# Fitting a minibinder to a Yippee domain

A site that mixes exposed backbone, hydrophobic side chains and charges of both signs poses several chemical problems at once. A binder has to satisfy hydrogen bonds and cover nonpolar surface without burying an unpaired charge. The target here, a Yippee domain-containing protein from the Paniceae grasses, presented such a site to a 67-residue minibinder. All structures and binding effects described below, however reasonable they look, were computed and not measured.

Target sequence: MQFSKDFNDGGCLRSSEKKRQPNKERQRPSSSPVRPPSAAACLLPSPAPLSIDPSTVGRLSRRMGLLFVQVLPRGNGDPGSPAATVLQCRRCRLDAASMGAILSREFQGRIGRGYLFDRVVNITLGPNEDREFTTGPHIVNDIYCICCQEIIGWRYEKAYEESQKYKEGKFILERALMCKAP

Starting binder: MFEFRFAGLSREQIIRLLKHRLKGLRRNIKRLRKKVKEGKASKREKRRLEFQIEQYKVSKKELKKYQ

Backbone model:
């Protein structure tokens, strides 16, 4: 994965290291075994009548630097529909993005594939960091889960190459750090 | 600029969220401080530590509003 090789800082992408050992049975279930059993359920309110739609809350949160805890709509429609599926932080099970809102699945993250979004929720943006990708230099912000504070992706603040400016303001969530809501 | 708003959460849910958040921050700060002390922290990890400490202070102040 060429464009992920330049992302390799002290956290080194395992798939790009030459001496990495093949994983044995290393993938745990997407739910964390040591999390408090009801933490995510306790933090997520029942869907209540909202005076503000989810897209407005997301824009308000970004513009004002606010931290919101949001619950994304679930489809009560067709089972297995990608548009109805919500991606969650694997560790704390807070909603992060709608699967139907994936703009691209072709990005390479730190530890495998990344999903590109216009909007994500329940995150905190870290400081600006210079980062070299195979597509050239960028400024990014790490994305932290608002609850567990794990880094689950990044946001493109600036792309120096003109061909890459379409990414500015967009978010990458690392697929390996997500799980599907039940 | 770190301002908290908790649309649709009860007081008890806000407290629980902030406590979980503080636990995660403490874990990360402890790990990063150890790396800095051992001289193994990258420049990015040092910036991350400073950021996480600030997030801890703001979150702790916010929790006190609900206790």
């Amino acid at each position: 994965m060429q464009f992920s090789k330049d992302f390799n800082d002290g956290g080194c992408l395992r798939s790009s290291e030459k001496k990495r050992q093949p994983n044995k049975e290393r993938q745990r279930p997407s739910s964390s075994p040591v999390r408090p059993p009801s933490a995510a359920a306790c933090l997520l309110p029942s869907p209540a009548p909202l005076s503000i739609d989810p897209s407005t809350v997301g824009r308000l949160s970004r513009r004002m630097g606010l931290l919101f805890v949001q619950v994304l709509p679930r489809g009560n429609g067709d089972p297995g529909s990608p548009a109805a599926t919500v991606l969650q932080c694997r560790r704390c099970r807070l909603d992060a993005a709608s699967m139907g809102a994936i703009l691209s699945r072709e990005f390479q993250g730190r530890i495998g594939r990344g999903y590109l979004f216009d909007r994500v929720v329940n995150i905190t943006l870290g400081p600006n960091e210079d980062r070299e990708f195979t597509t050239g230099p960028h400024i990014v912000n790490d994305i932290y889960c608002i609850c567990c504070q794990e880094i689950i992706g990044w946001r493109y603040e600036k792309a120096y190459e003109e061909s890459q400016k379409y990414k500015e303001g967009k978010f990458i969530l690392e697929r390996a750090l997500m799980c599907k809501a039940p | 600029m770190f301002e908290f708003r908790f649309a649709g959460l009860s007081r008890e849910q806000i407290i629980r969220l902030l406590k979980h958040r503080l636990k995660g921050l403490r874990r990360n700060i402890k790990r990063l401080r150890k790396k800095v002390k051992e001289g193994k922290a990258s420049k990015r990890e040092k910036r991350r530590l400073e950021f996480q400490i600030e997030q801890y202070k703001v979150s702790k102040k916010e929790l006190k509003k609900y206790q």

In the starting model, a short binder strand paired with the target's backbone at Leu67. The binder's first helix lay along the target loop containing Cys147, and its second helix reached target Tyr144 and nearby charged residues. Each step mutated the parent, meaning the best design up to that point, and was judged against it.

## The strand and the first helix

The first step, A7Q+L17F, improved the modelled interface. On the binder's first helix, Leu17 had rested against target Cys147; the larger Phe17 also reached Val69, Leu94 and Ile146, a hydrophobic patch suited to an aromatic ring. In the binder's loop, Ala7 had made only glancing contact, whereas Gln7 lay against target Phe68 and Gln70 and formed backbone hydrogen bonds with Val69 and Val71. The binder shifted, and either mutation could have supplied the gain. Both entered the parent.

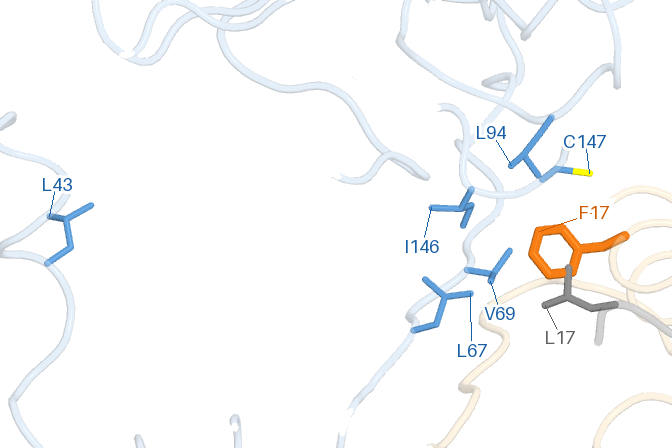
L17F is shown with the old side chain in gray, the new one in orange, and target residues including Val69, Leu94, Ile146 and Cys147 in blue. Here and below, any dashes link polar atoms that lie close in one sampled model; the description keeps to bonds found in a majority of the models.

F2Y+H20N ranked better and was also carried forward. Near the binder's N-terminus, Phe2 had contacted target Gly65 and Leu67, while Tyr2 only grazed Gly65. On the first helix, Asn20 met target Cys147 as histidine had. These contacts did not explain the gain.

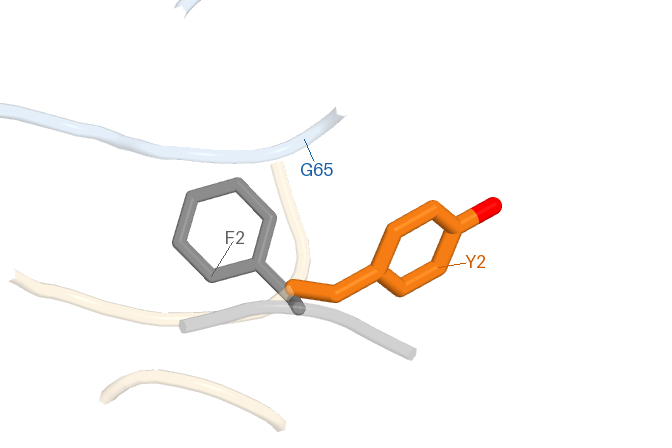
F2Y is shown beside target Gly65, with the old binder overlaid on the new pose.

E3K+F17L was predicted to destabilize the complex greatly, so the parent stayed. Lys3 preserved the binder strand's backbone hydrogen bonds to target Gly65 and Leu67. Leu17 still touched target Val69 and Cys147 but gave up Leu94 and Ile146, and the binder's loop lost contacts as the pose moved. Poorer filling of the hydrophobic patch was a likely cause, although the charge reversal came in the same step.

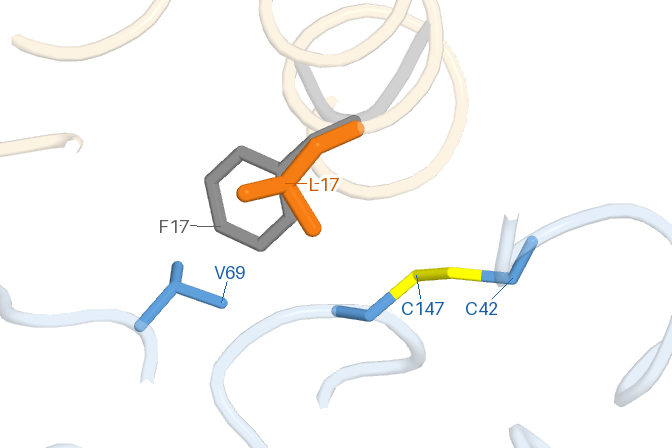
F17L is shown with target Cys42, Val69 and Cys147.

With G8L+N20T, the ranking hardly changed, and the pair was not kept. In the binder's loop, Gly8 had brushed target Val71, whereas Leu8 settled against Leu66 and Phe68. Thr20 maintained the contact with target Cys147. The binder adopted a different pose, so the new hydrophobic contacts may have reflected an alternative fit of similar quality.

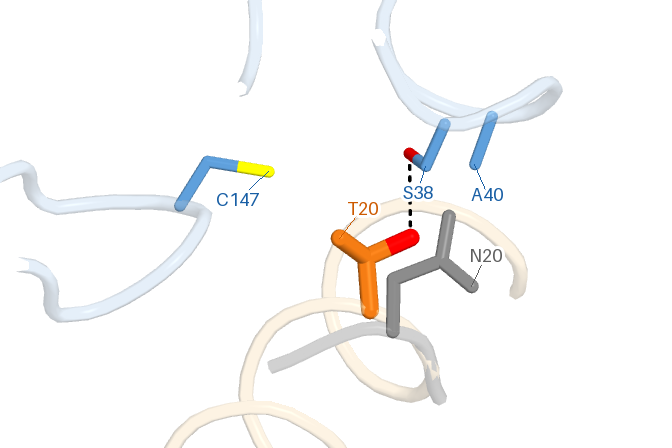
N20T is shown near target Ser38, Ala40 and Cys147.

R5L was predicted to be tolerated, without a gain that would replace the parent. On the binder's strand, Leu5 lost arginine's contact with target Leu66 but retained Phe68 and the backbone hydrogen bonds to Leu67 and Val69. Strands pair through their main chains, which probably explained the indifference to charge here.

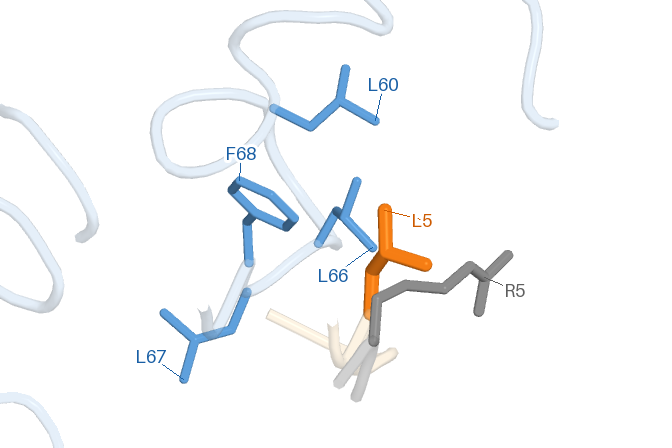
R5L is shown with target Leu60, Leu66, Leu67 and Phe68.

The L25S variant was predicted to bind more tightly and became the parent. Leu25, on the first helix, had leaned on target Gln149, which the small serine scarcely reached. The binder shifted, and its Arg47 gained a salt bridge with target Glu129, while its Gln7 lost contacts with target Val69 and Gln70. Removing a bulky hydrophobic group beside a polar residue may have let the helices settle more favorably.

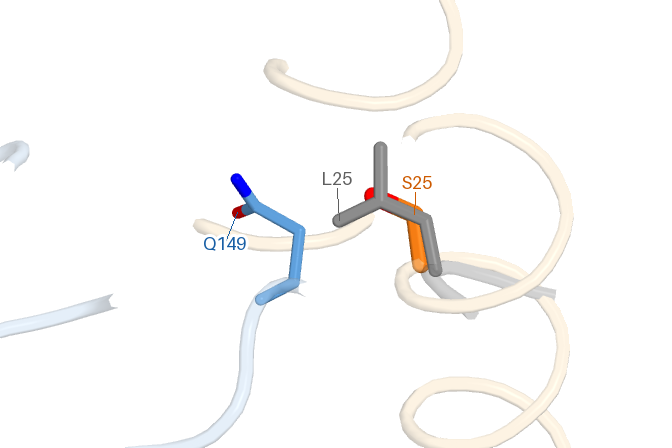
L25S is shown next to target Gln149.

## The two helices and the strand beside them

F17K+F51H ranked far worse and was discarded. In the parent, Phe17 had covered target Val69, Ile146 and Cys147, while Phe51 on the second helix lay across target residues Thr124 to Pro127 and Tyr144. The variant could not be placed reliably, leaving its contacts unknown. A charge in a hydrophobic patch and a smaller, more polar ring could each have been costly.

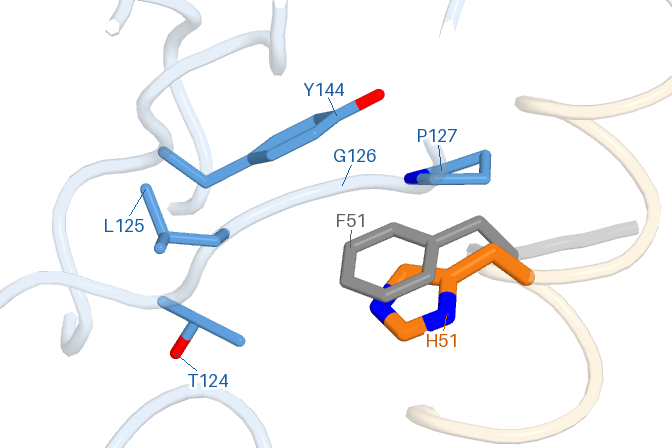
F51H is overlaid on the parent's pose, beside target Thr124, Leu125, Gly126, Pro127 and Tyr144.

E3K+N20Q left predicted binding about the same, and the parent was retained. Like glutamate, binder Lys3 paired through its backbone with target Gly65 and Leu67 and touched Leu66. Gln20 stayed against target Cys147. Tolerance of E3K here suggested that F17L had caused the earlier loss, though the parent had since changed.

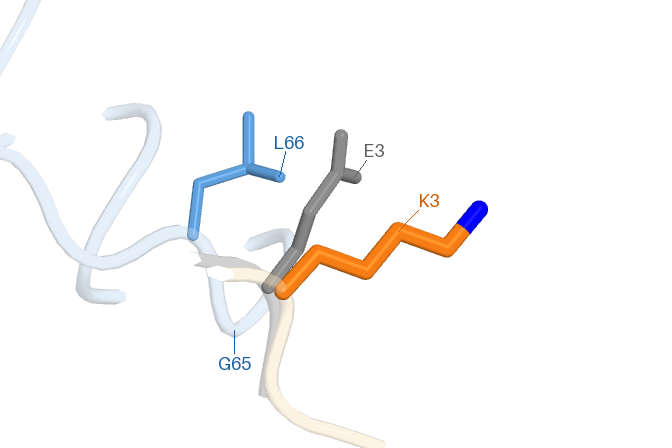
E3K is shown alongside target Gly65 and Leu66.

L9E+Q55Y was predicted to be severely damaging and was dropped. Leu9 in the binder's loop had only skimmed target Val69, and Gln55 on the second helix had been at the fringe of target Thr124 and Gln149. No dependable pose emerged for the variant. Such light contacts did not explain so large a loss, although a carboxylate near nonpolar surface or crowding by tyrosine might have contributed.

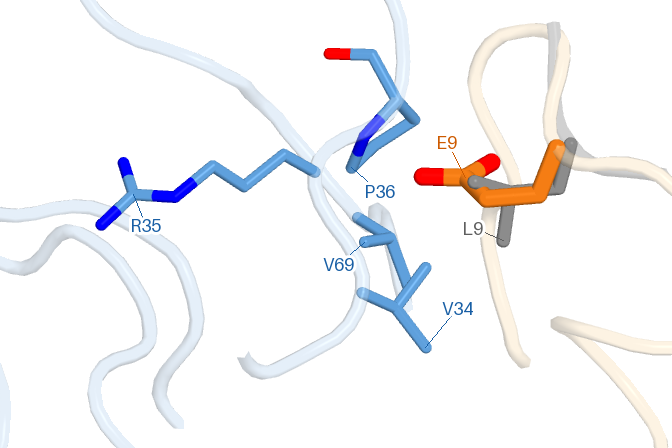
L9E is overlaid on the parent's pose, near target Val34, Arg35, Pro36 and Val69.

After R27W+F51Q, the modelled interface deteriorated sharply, and neither mutation was kept. Arg27 on the first helix had made a salt bridge with target Glu150 and a hydrogen bond to the backbone of Cys148. Trp27 instead rested against target Arg91. Gln51 held no consistent contact with the surface that phenylalanine had covered. Both helices thus lost interactions, and this step could not apportion the damage.

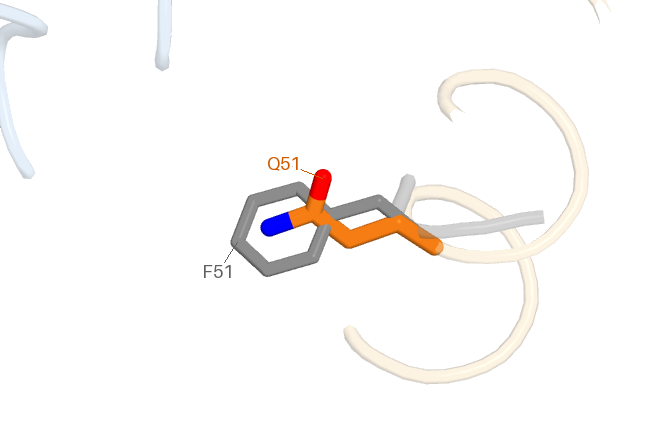
F51Q is shown with no target residue close enough to be drawn.

## Around the target's hydrophobic strand

R5I+Q7F ranked level with the parent and was not adopted. On the binder's strand, Ile5 added contact with target Leu66 and kept Phe68, but lost the backbone hydrogen bond to Val69. Binder Gln7 no longer had a steady partner, whereas Phe7 reached target Leu50, Ile52 and Phe68 in a shifted pose. The extra packing may have merely offset the reduced strand pairing.

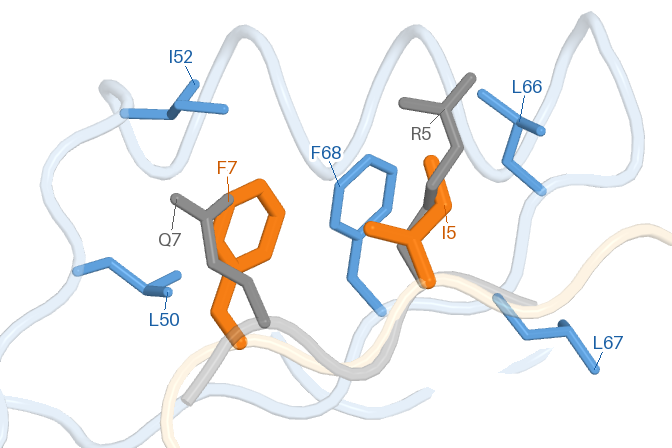
R5I+Q7F is shown with target Leu50, Ile52, Leu66, Leu67 and Phe68.

The F17W+N20I variant was predicted to bind much more weakly and was set aside. Trp17 kept phenylalanine's partners and added target Leu94, while Ile20 touched target Cys148 as well as Cys147. However, the binder moved, losing the hydrogen bond from its Arg27 to target Cys148 and the salt bridge from its Arg47 to target Glu129. Added bulk on the first helix may have displaced these polar interactions, despite the richer local packing.

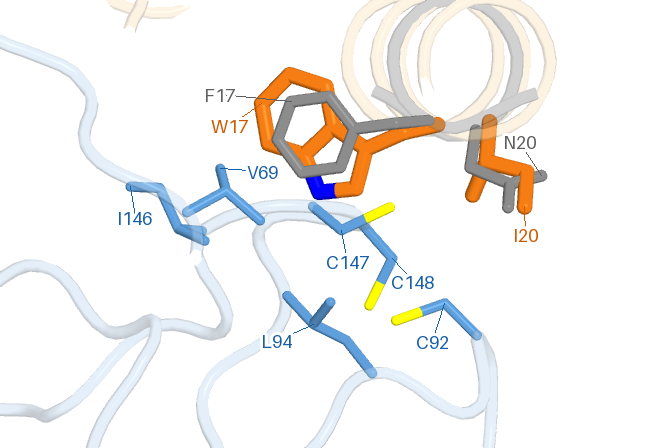
F17W+N20I is shown among target residues including Val69, Leu94, Ile146, Cys147 and Cys148.

Y2L+F6W had little effect on the modelled interface, leaving the parent in place. These positions flanked the binder's strand. Leu2 contacted target Gly65 and Leu67, as Tyr2 did in the current parent, and Trp6 met target Val69 more lightly than Phe6 had. Neither position appeared to require its particular ring.

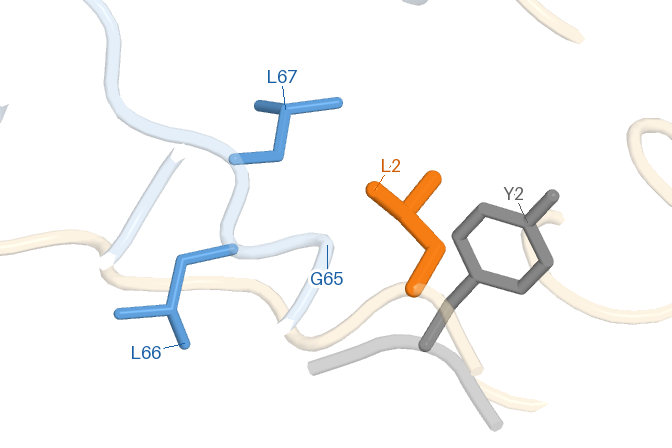
Y2L is shown beside target Gly65, Leu66 and Leu67.

## The charged rim

R48N was predicted to be neutral and was not carried forward. On the second helix, Arg48 had formed a salt bridge with target Asp142 and touched Ile151, but also sat near the positive Arg131. Asn48 instead hydrogen-bonded to target Tyr144, and binder Arg44 took over the bridge to Asp142 as the pose shifted. That exchange probably compensated for the missing arginine.

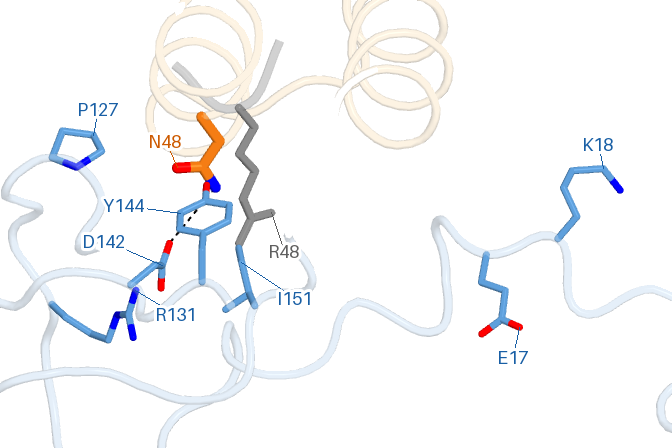
R48N is shown with target residues including Arg131, Asp142, Tyr144 and Ile151.

R27W alone was predicted to destabilize the complex strongly, and the parent stood. Trp27 only grazed target Glu150, forfeiting arginine's salt bridge to it and the hydrogen bond to the Cys148 backbone. Those interactions apparently outweighed any repulsion between binder Arg27 and target Arg91. Because this mutation sufficed for a large loss, the earlier R27W+F51Q result could not establish the importance of Phe51.

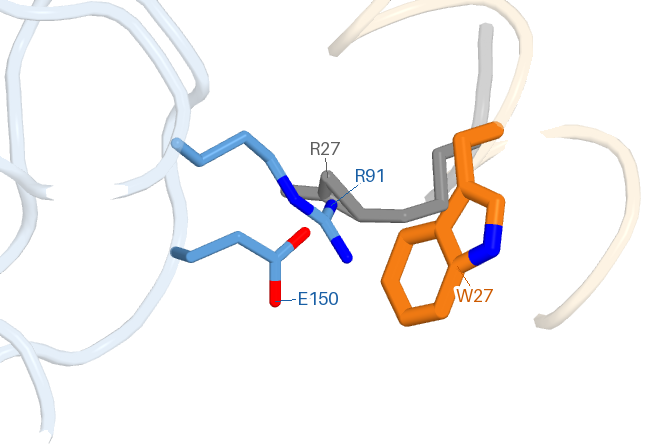
R27W is shown with target Arg91 and Glu150.

## The whole interface

The best design carried F2Y+A7Q+L17F+H20N+L25S. It ranked far better than the start, and its interface was predicted with confidence.

Final binder: MYEFRFQGLSREQIIRFLKNRLKGSRRNIKRLRKKVKEGKASKREKRRLEFQIEQYKVSKKELKKYQ

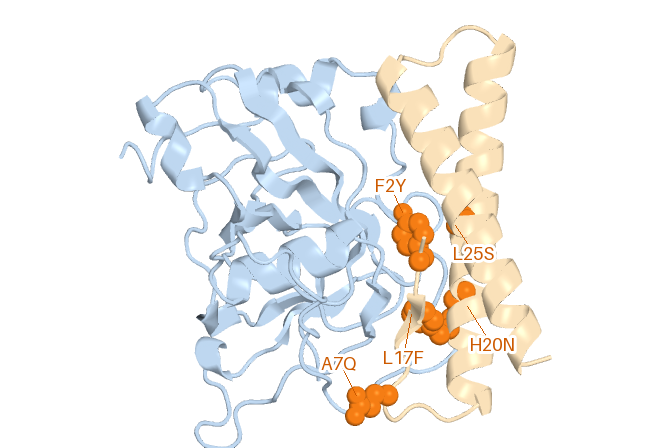
The final complex is shown with the target in pale blue, the binder in pale orange, and side chains that differ from the start as orange spheres.

The predictions favored a binder strand whose positions 3 to 5 paired with the backbone of target Gly65, Leu67 and Val69, with latitude in the side chains at 3 and 5. On the first helix, they favored phenylalanine at 17 against the hydrophobic patch, a polar residue at 20, a small serine at 25, and arginine at 27 reaching target Cys148 and Glu150. Single mutations supported the choices at 25 and 27; those at 17 and 20 rested on paired changes.

On the second helix, the preferred model placed Phe51 against target Pro127 and Tyr144 and paired Arg47 with target Glu129, although neither binder residue was tested alone. Binder Arg48 was replaceable. The predictions argued against tryptophan at 27 and, less directly, against a smaller, larger or charged residue at 17, a polar residue at 51, or L9E+Q55Y. Extra hydrophobic contact was not enough by itself to improve predicted binding.